# A helical minibinder against a Thermaceae copper-binding protein

The target was a four-helix bundle copper-binding protein from Thermaceae.

Target sequence: MNHLRPAGSSFNSASRRPELPAGSGPKGRISGGPAMQHSSQHHTHGTTGMSPAMQACIEACGQCHDVCLTTVQHCLQHGGQHVEPAHMTIMMDCVQICETAKDFMLRGSRLHAQVCRACAEVCEACAQSCEAIDDPDGAMRACADACRRCAQECRRMAQAA

Starting design: MSKRRRKKYKILKKIAKQLREILRKYRKEGKDKKLIRVYERLYRWVQRMIRKIEEADKMEKKR

Modelled complex:
Amino acid sequence: MNHLRPAGSSFNSASRRPELPAGSGPKGRISGGPAMQHSSQHHTHGTTGMSPAMQACIEACGQCHDVCLTTVQHCLQHGGQHVEPAHMTIMMDCVQICETAKDFMLRGSRLHAQVCRACAEVCEACAQSCEAIDDPDGAMRACADACRRCAQECRRMAQAA
Amino acid sequence: MSKRRRKKYKILKKIAKQLREILRKYRKEGKDKKLIRVYERLYRWVQRMIRKIEEADKMEKKR
């Protein structure tokens, strides 16, 4: 009989300390890159329970949601290829999954990584659908760019679990 | 209602109107049932999003 003993009754986060104070090795301690200091990070940074990576993912999901909604309106006005059923469906899928992933992250759900994995896949498919449409206005490229950025952030969030 | 939420609401209302017009046209033209069904599902999803915003606005205004 091989099953795990239920362990998490104690709130000890002792295994949360990834670094031992080795005190050597500049290779493994290349920290404080100038780009990090270059951002206007102030003491509002490091809100309890939310990493900069998660904050970036939340922002990307919100932006992607908003851009996809506006782009649906754009597509409906143009007609033709813009309203192909598969395209319309993936656009609305993207709108919904981005808001859902954002809500899971904002709520601190332990399952946010799984939702982010799905979100990344939907956003990639949406970007591909947008890129396939010949649109001289640039709206489809802008939407695809937002979707690919969101997919990248969501993949990072899904991997960091 | 926040500024972002009001903007989203207005966009969703326009999308719902456009979908209704497209559905009316497709039904009149006798378009394929599968195509019409996709648009009916999209319309229902958009209406659901609109209702969620309206319900949230009602809850914020209650005293």

The 63-residue binder laid two helices against a helical face of the target. On its first helix, Arg4 and Lys8 formed salt bridges with target Asp66 and Glu99, while Ile11, Leu12, Ile15 and Leu19 covered a strip from target Leu69 to Leu76. Its second helix reached target Val83, Pro85, Met92 and Gln96.

Structures and outcomes were computed, not measured, with every effect resting on a structure predictor's interface score. Each variant was built on, and compared with, the baseline: the best design up to that point.

## The acidic end and the leucine strip

Arg4→Tyr + Lys14→Asn + Leu42→Phe was predicted to bind more tightly than the start. Tyr4 replaced the salt bridge to target Asp66 with a hydrogen bond and packing, and removed a positive charge near target Lys102. Asn14 only grazed target Gln73, where the lysine had rested. On the second helix, Phe42 spread across target Met88, Thr89 and Met92, whereas leucine had reached only Met92. Flexible methionines generally accommodate aromatic rings well, but no substitution could be credited alone. All three entered the baseline.

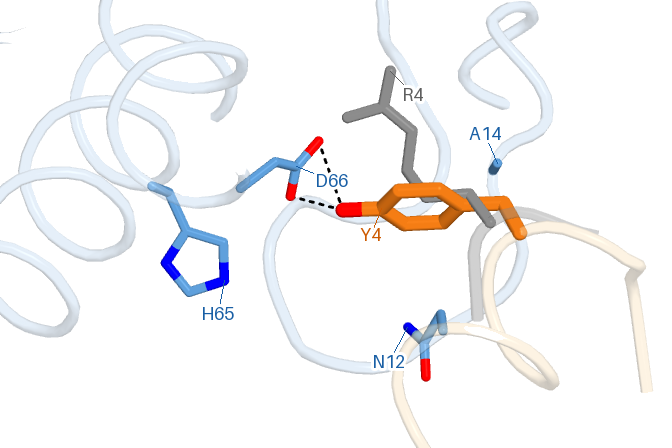
Arg4→Tyr near target His65 and Asp66, with the old binder overlaid on the new pose, the old side chain gray, the new one orange and target residues blue. Dashes in these pictures mark polar contacts in a single prediction; the discussion ignores those that don't recur across predictions.

Tyr4→His + Ile15→Asp was far inferior by the score, and no reliable binding pose emerged. Ile15 had sat among target Leu69, Val72, Gln73 and Leu76. Burying a carboxylate in that largely nonpolar patch was probably costly, although the change beside target Asp66 may also have mattered.

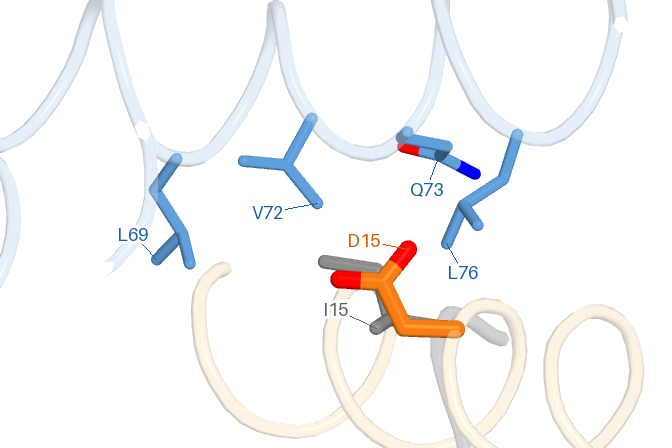
Ile15→Asp with target Leu69, Val72, Gln73 and Leu76.

With Gln18→Met + Leu19→Val, predicted affinity was essentially unchanged. Met18 gave up a hydrogen bond to the backbone of target Gln73 and lay along Gln73, Leu76 and Gln77, perhaps an even trade. The smaller Val19 still reached target Leu76. Neither was kept.

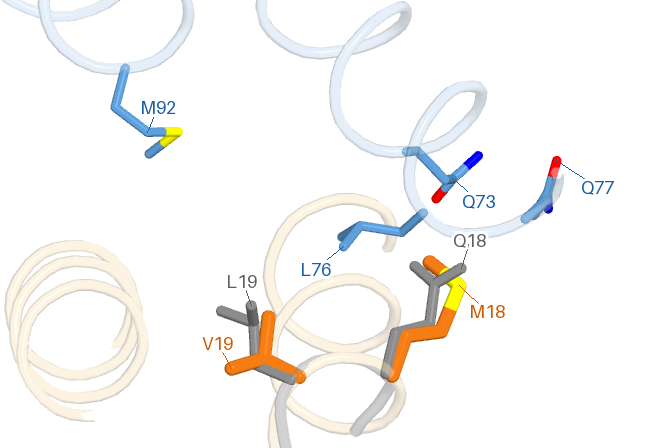
Gln18→Met + Leu19→Val near target Gln73, Leu76 and Gln77.

Lys8→Tyr + Met49→His was predicted to bind far worse, and its placement on the target was uncertain. Lys8 had hydrogen-bonded to target His65, leaned on His65 and Leu69, and paired with Glu99. Tyrosine could not supply that charge, a plausible cause. Met49 had only brushed target His65 and Val95, though its part could not be separated.

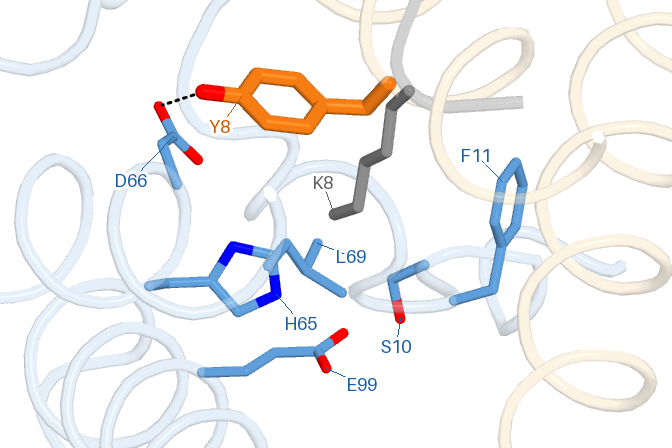
Lys8→Tyr with target His65, Asp66, Leu69 and Glu99.

## Along the edges of the site

Arg5→Asn + Gln18→Leu + Tyr39→Leu scored level with the baseline and was set aside. Binder position 5 had no lasting target contact either way. Leu18 lay against target Gln73, Leu76 and Gln77, while Leu39 exchanged tyrosine's hydrogen bond to the target Val83 backbone for contact with Met88. The pose moved: binder Ile22 and Tyr26 met target Val83, Phe42 left target Thr89 and reached Val72, and Trp45 lost its hydrogen bond to target Gln96. Gains and losses apparently balanced.

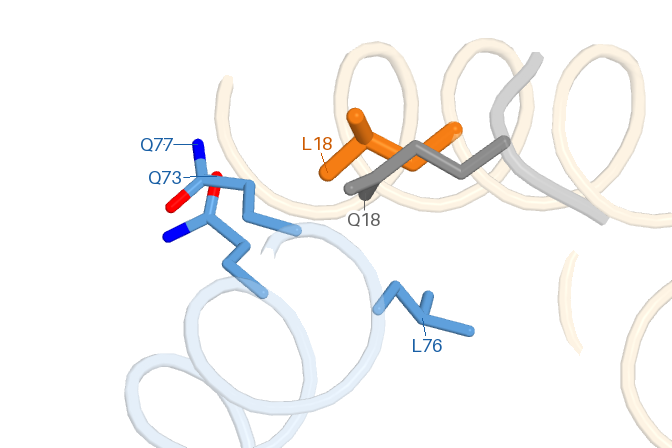
Gln18→Leu beside target Gln73, Leu76 and Gln77.

Leu12→Arg + Asn14→Asp made no clear difference to predicted binding and was not retained. Arg12 kept leucine's contact with target Leu69 and took over the salt bridge to Glu99, while binder Lys8 turned to target Asp66. Asp14 hydrogen-bonded to target Gln73. The charge pairing thus seemed reshuffled more than strengthened.

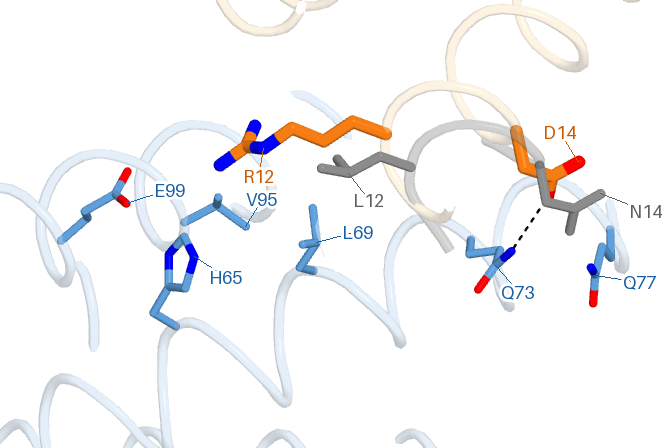
Leu12→Arg + Asn14→Asp near target Leu69, Gln73 and Glu99.

For Arg5→Thr + Ile11→Val, the score also held steady, and the baseline stood. Position 5 remained out of play, and Val11 touched target Leu69 and Gln73 just as isoleucine had, suggesting that the extra carbon was dispensable.

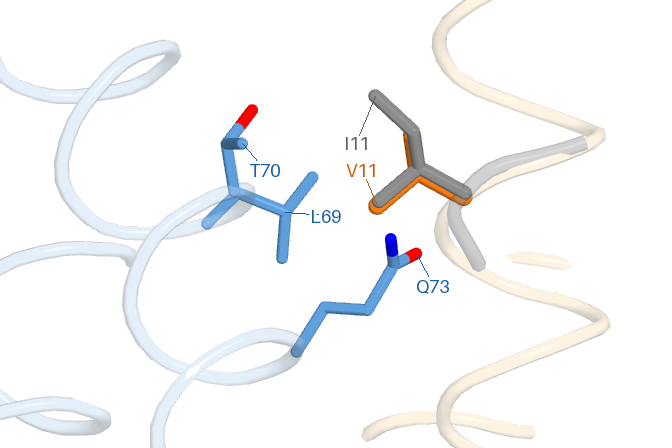
Ile11→Val with target Leu69, Thr70 and Gln73.

## Around target His65 and the methionines

Ser2→Thr + Lys8→Trp + Phe42→Thr had much lower predicted affinity and yielded no dependable pose. Ser2, in a loop, had made no stable contact. The other substitutions removed the charge facing target Glu99 and the ring covering target Met88, Thr89 and Met92. Either loss might have been enough.

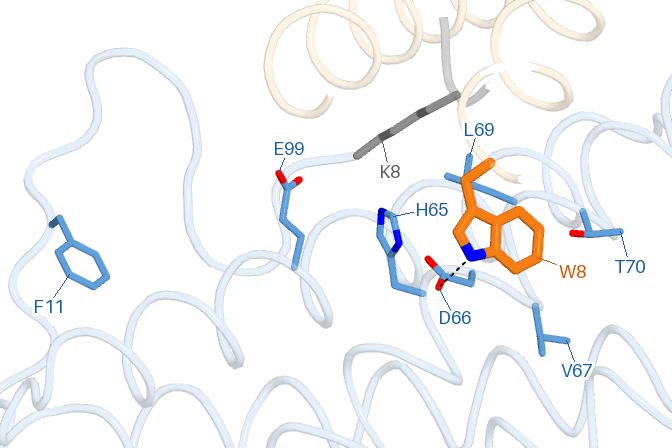
Lys8→Trp among target His65, Asp66, Leu69 and Glu99.

Arg5→His + Lys8→Pro was predicted to bind much more weakly. Pro8 merely skimmed target Asp66 and Leu69, losing lysine's bonds to His65 and Glu99, and binder Tyr4 lost its hydrogen bond to target Asp66. Proline also tends to distort helices. Position 5 again made no contact and had tolerated other residues, so position 8 was the likelier cause.

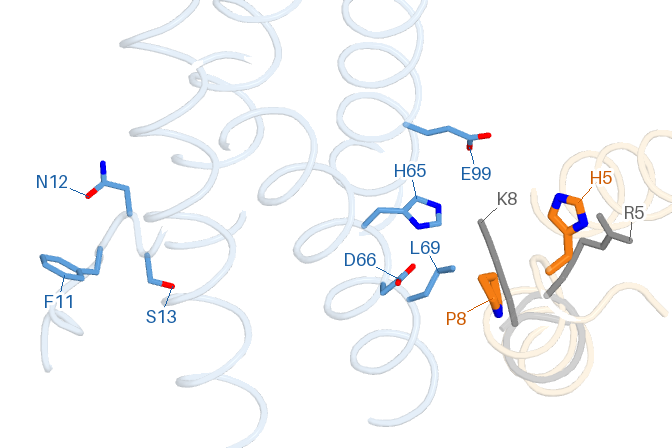
Arg5→His + Lys8→Pro near target His65, Asp66, Leu69 and Glu99.

## The second helix and its neighbors

Ser2→Asn + Tyr39→Phe was predicted to bind about as well as the baseline and was not adopted. Position 2 stayed free of the target. Without the hydroxyl, Phe39 rested on target Val83 instead of bonding to its backbone, so that hydrogen bond appeared replaceable.

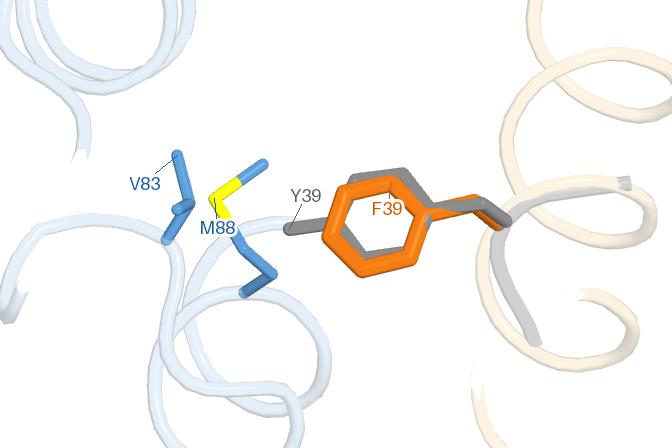
Tyr39→Phe beside target Val83 and Met88, with the old binder overlaid on the new pose.

Met49→Val + Lys52→Phe proved far inferior by the score. Val49 lost methionine's faint contacts with target His65 and Val95, and binder Trp45 lost its hydrogen bond to target Gln96. Neither residue at position 52 held a target contact. These small changes did not readily explain so large a drop.

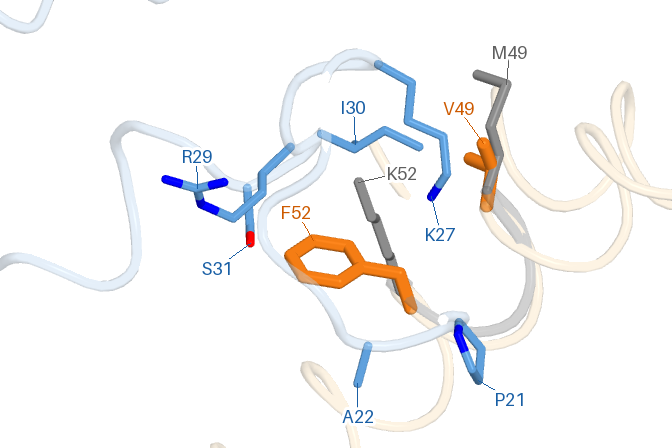
Met49→Val + Lys52→Phe with target Pro21, Lys27, Arg29 and Ile30, the old binder overlaid on the new pose.

With Tyr4→Gln + Lys52→Ile, predicted affinity was sharply lower. Gln4 scarcely reached target Asp66, which tyrosine had both covered and hydrogen-bonded. Ile52 made no steady contact, but both variants that made position 52 hydrophobic fared badly, so the loss could not be assigned to position 4 alone.

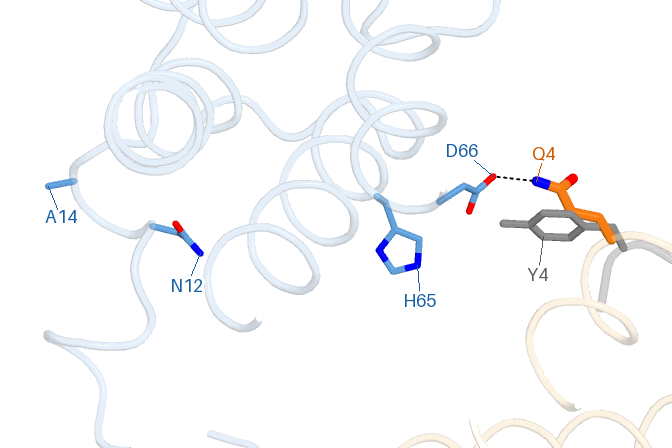
Tyr4→Gln near target His65 and Asp66.

Trp45→Gln + Met49→Arg was superior by the score. Tryptophan had covered target Met92, Val95 and Gln96 and hydrogen-bonded to Gln96, whereas Gln45 only grazed Met92. Arg49, however, turned a marginal position into a salt bridge with target Glu99. That pairing may have outweighed the lost packing, though neither substitution was tested alone. Both joined the baseline.

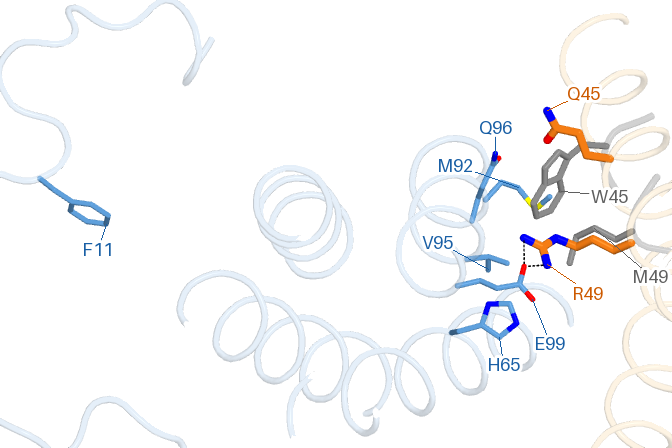
Trp45→Gln + Met49→Arg with target Met92, Val95, Gln96 and Glu99.

## Around target Leu76 and Val83

Tyr39→Val + Arg41→Ala was predicted to bind far more weakly. Val39 lost the bond to target Val83 and held no contact in its place, while Ala41 brushed target Met92, which arginine had not engaged. The binder shifted, gaining contacts at target His65, Val72 and the Met92 backbone, but separating Ile15 from target Leu76 and Phe42 from target Thr89. Since leucine and phenylalanine had been tolerated at position 39, valine may simply have been too short.

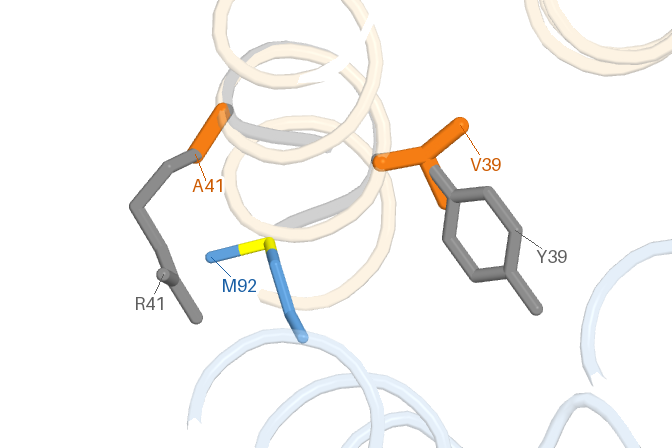
Tyr39→Val + Arg41→Ala with target Met92, the old binder overlaid on the new pose.

Predicted affinity was much lower for Ile15→Met + Ile22→Val, which could not be placed on the target with confidence. Both isoleucines had touched target Leu76, with Ile15 also contacting Leu69, Val72 and Gln73. Methionine preserved the nonpolar character, so shape may have mattered at position 15, or the shorter Val22 may have contributed.

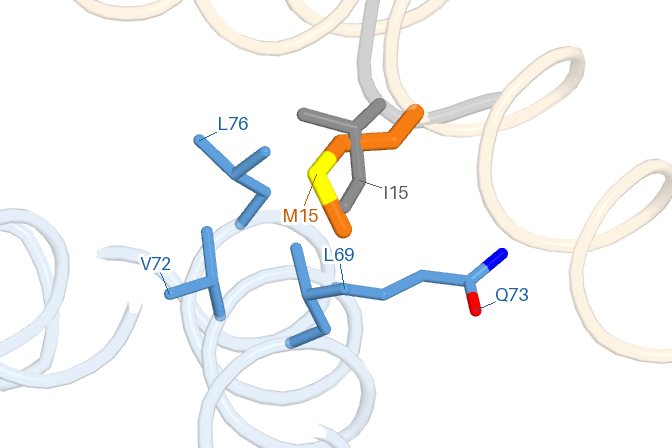
Ile15→Met with target Leu69, Val72, Gln73 and Leu76.

Tyr39→Phe + Ala56→Gln + Met59→Ile left the score about where it was and was not carried forward. Phe39 traded the backbone hydrogen bond for packing on target Val83 and Met88, and positions 56 and 59 remained without steady contacts. The pose shifted and binder Asn14 lost a hydrogen bond to target Gln73, possibly offsetting any benefit.

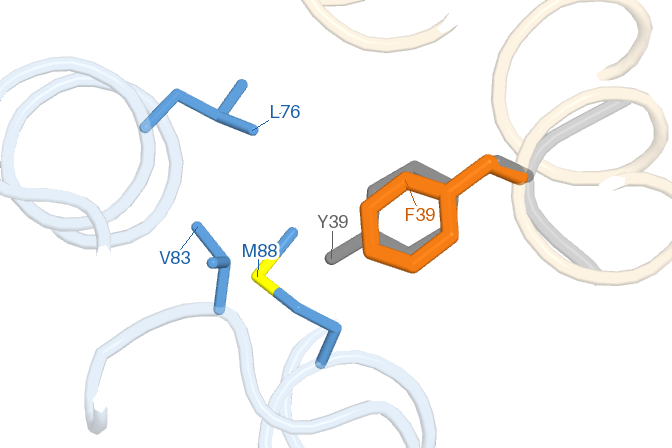
Tyr39→Phe near target Leu76, Val83 and Met88.

Gln18→Leu + Tyr39→Phe was predicted to bind better and became the baseline. Leu18 extended glutamine's contact with target Leu76 to include Gln77, and Phe39 lay on target Val83 and Met88 in place of tyrosine's hydrogen bond. Together they plausibly made this end of the interface more continuously nonpolar. Each had appeared before in variants with no net gain, so the benefit may have depended on the pairing or the surrounding sequence.

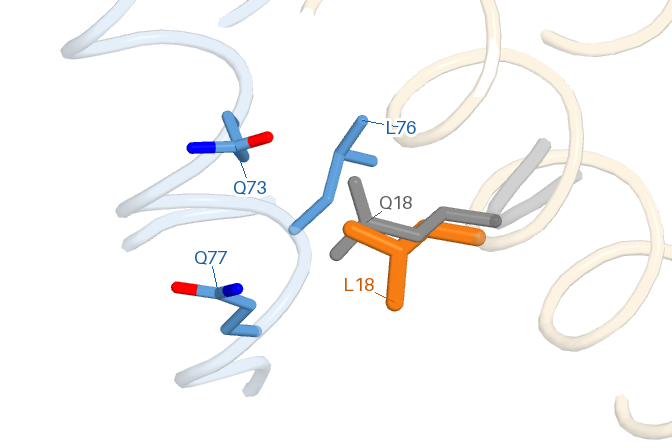
Gln18→Leu with target Gln73, Leu76 and Gln77.

## What the predictions favored

The best design carried Arg4→Tyr + Lys14→Asn + Gln18→Leu + Tyr39→Phe + Leu42→Phe + Trp45→Gln + Met49→Arg. It was predicted to bind far better than the start, with a confidently modelled interface.

Final design: MSKYRRKKYKILKNIAKLLREILRKYRKEGKDKKLIRVFERFYRQVQRRIRKIEEADKMEKKR

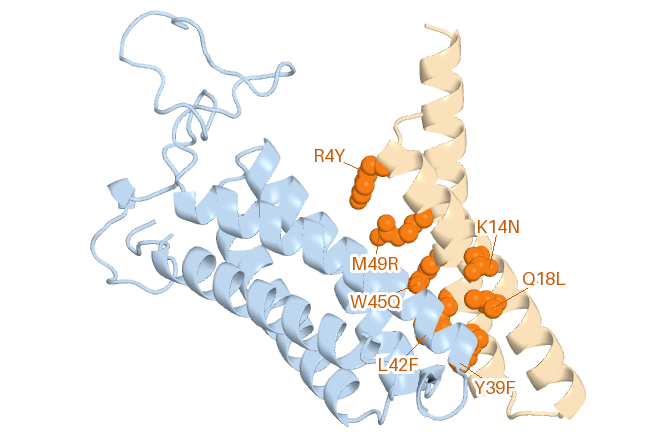
The whole final complex, with the target pale blue, the binder pale orange and side chains that differ from the start as orange spheres.

The predictions favored nonpolar side chains along target Leu69, Val72 and Leu76, centered on binder Ile15 and flanked by positions 11, 12, 18, 19 and 22. Phenylalanines at binder positions 39 and 42 suited the patch spanning target Val83, Met88, Thr89 and Met92, with binder Leu35 on target Pro85. At the polar end, the favored arrangement was Lys8 and Arg49 facing target Glu99, and Tyr4 against target Asp66.

Binder positions 2, 5, 56 and 59 appeared permissive, and valine was tolerated at 11 and 19. The changes to avoid, each seen only alongside other substitutions, were replacing Lys8 with an aromatic or proline, Ile15 with aspartate or methionine, or Tyr4 with histidine or glutamine; putting short, branched side chains at 39 or 42; and making position 52 hydrophobic.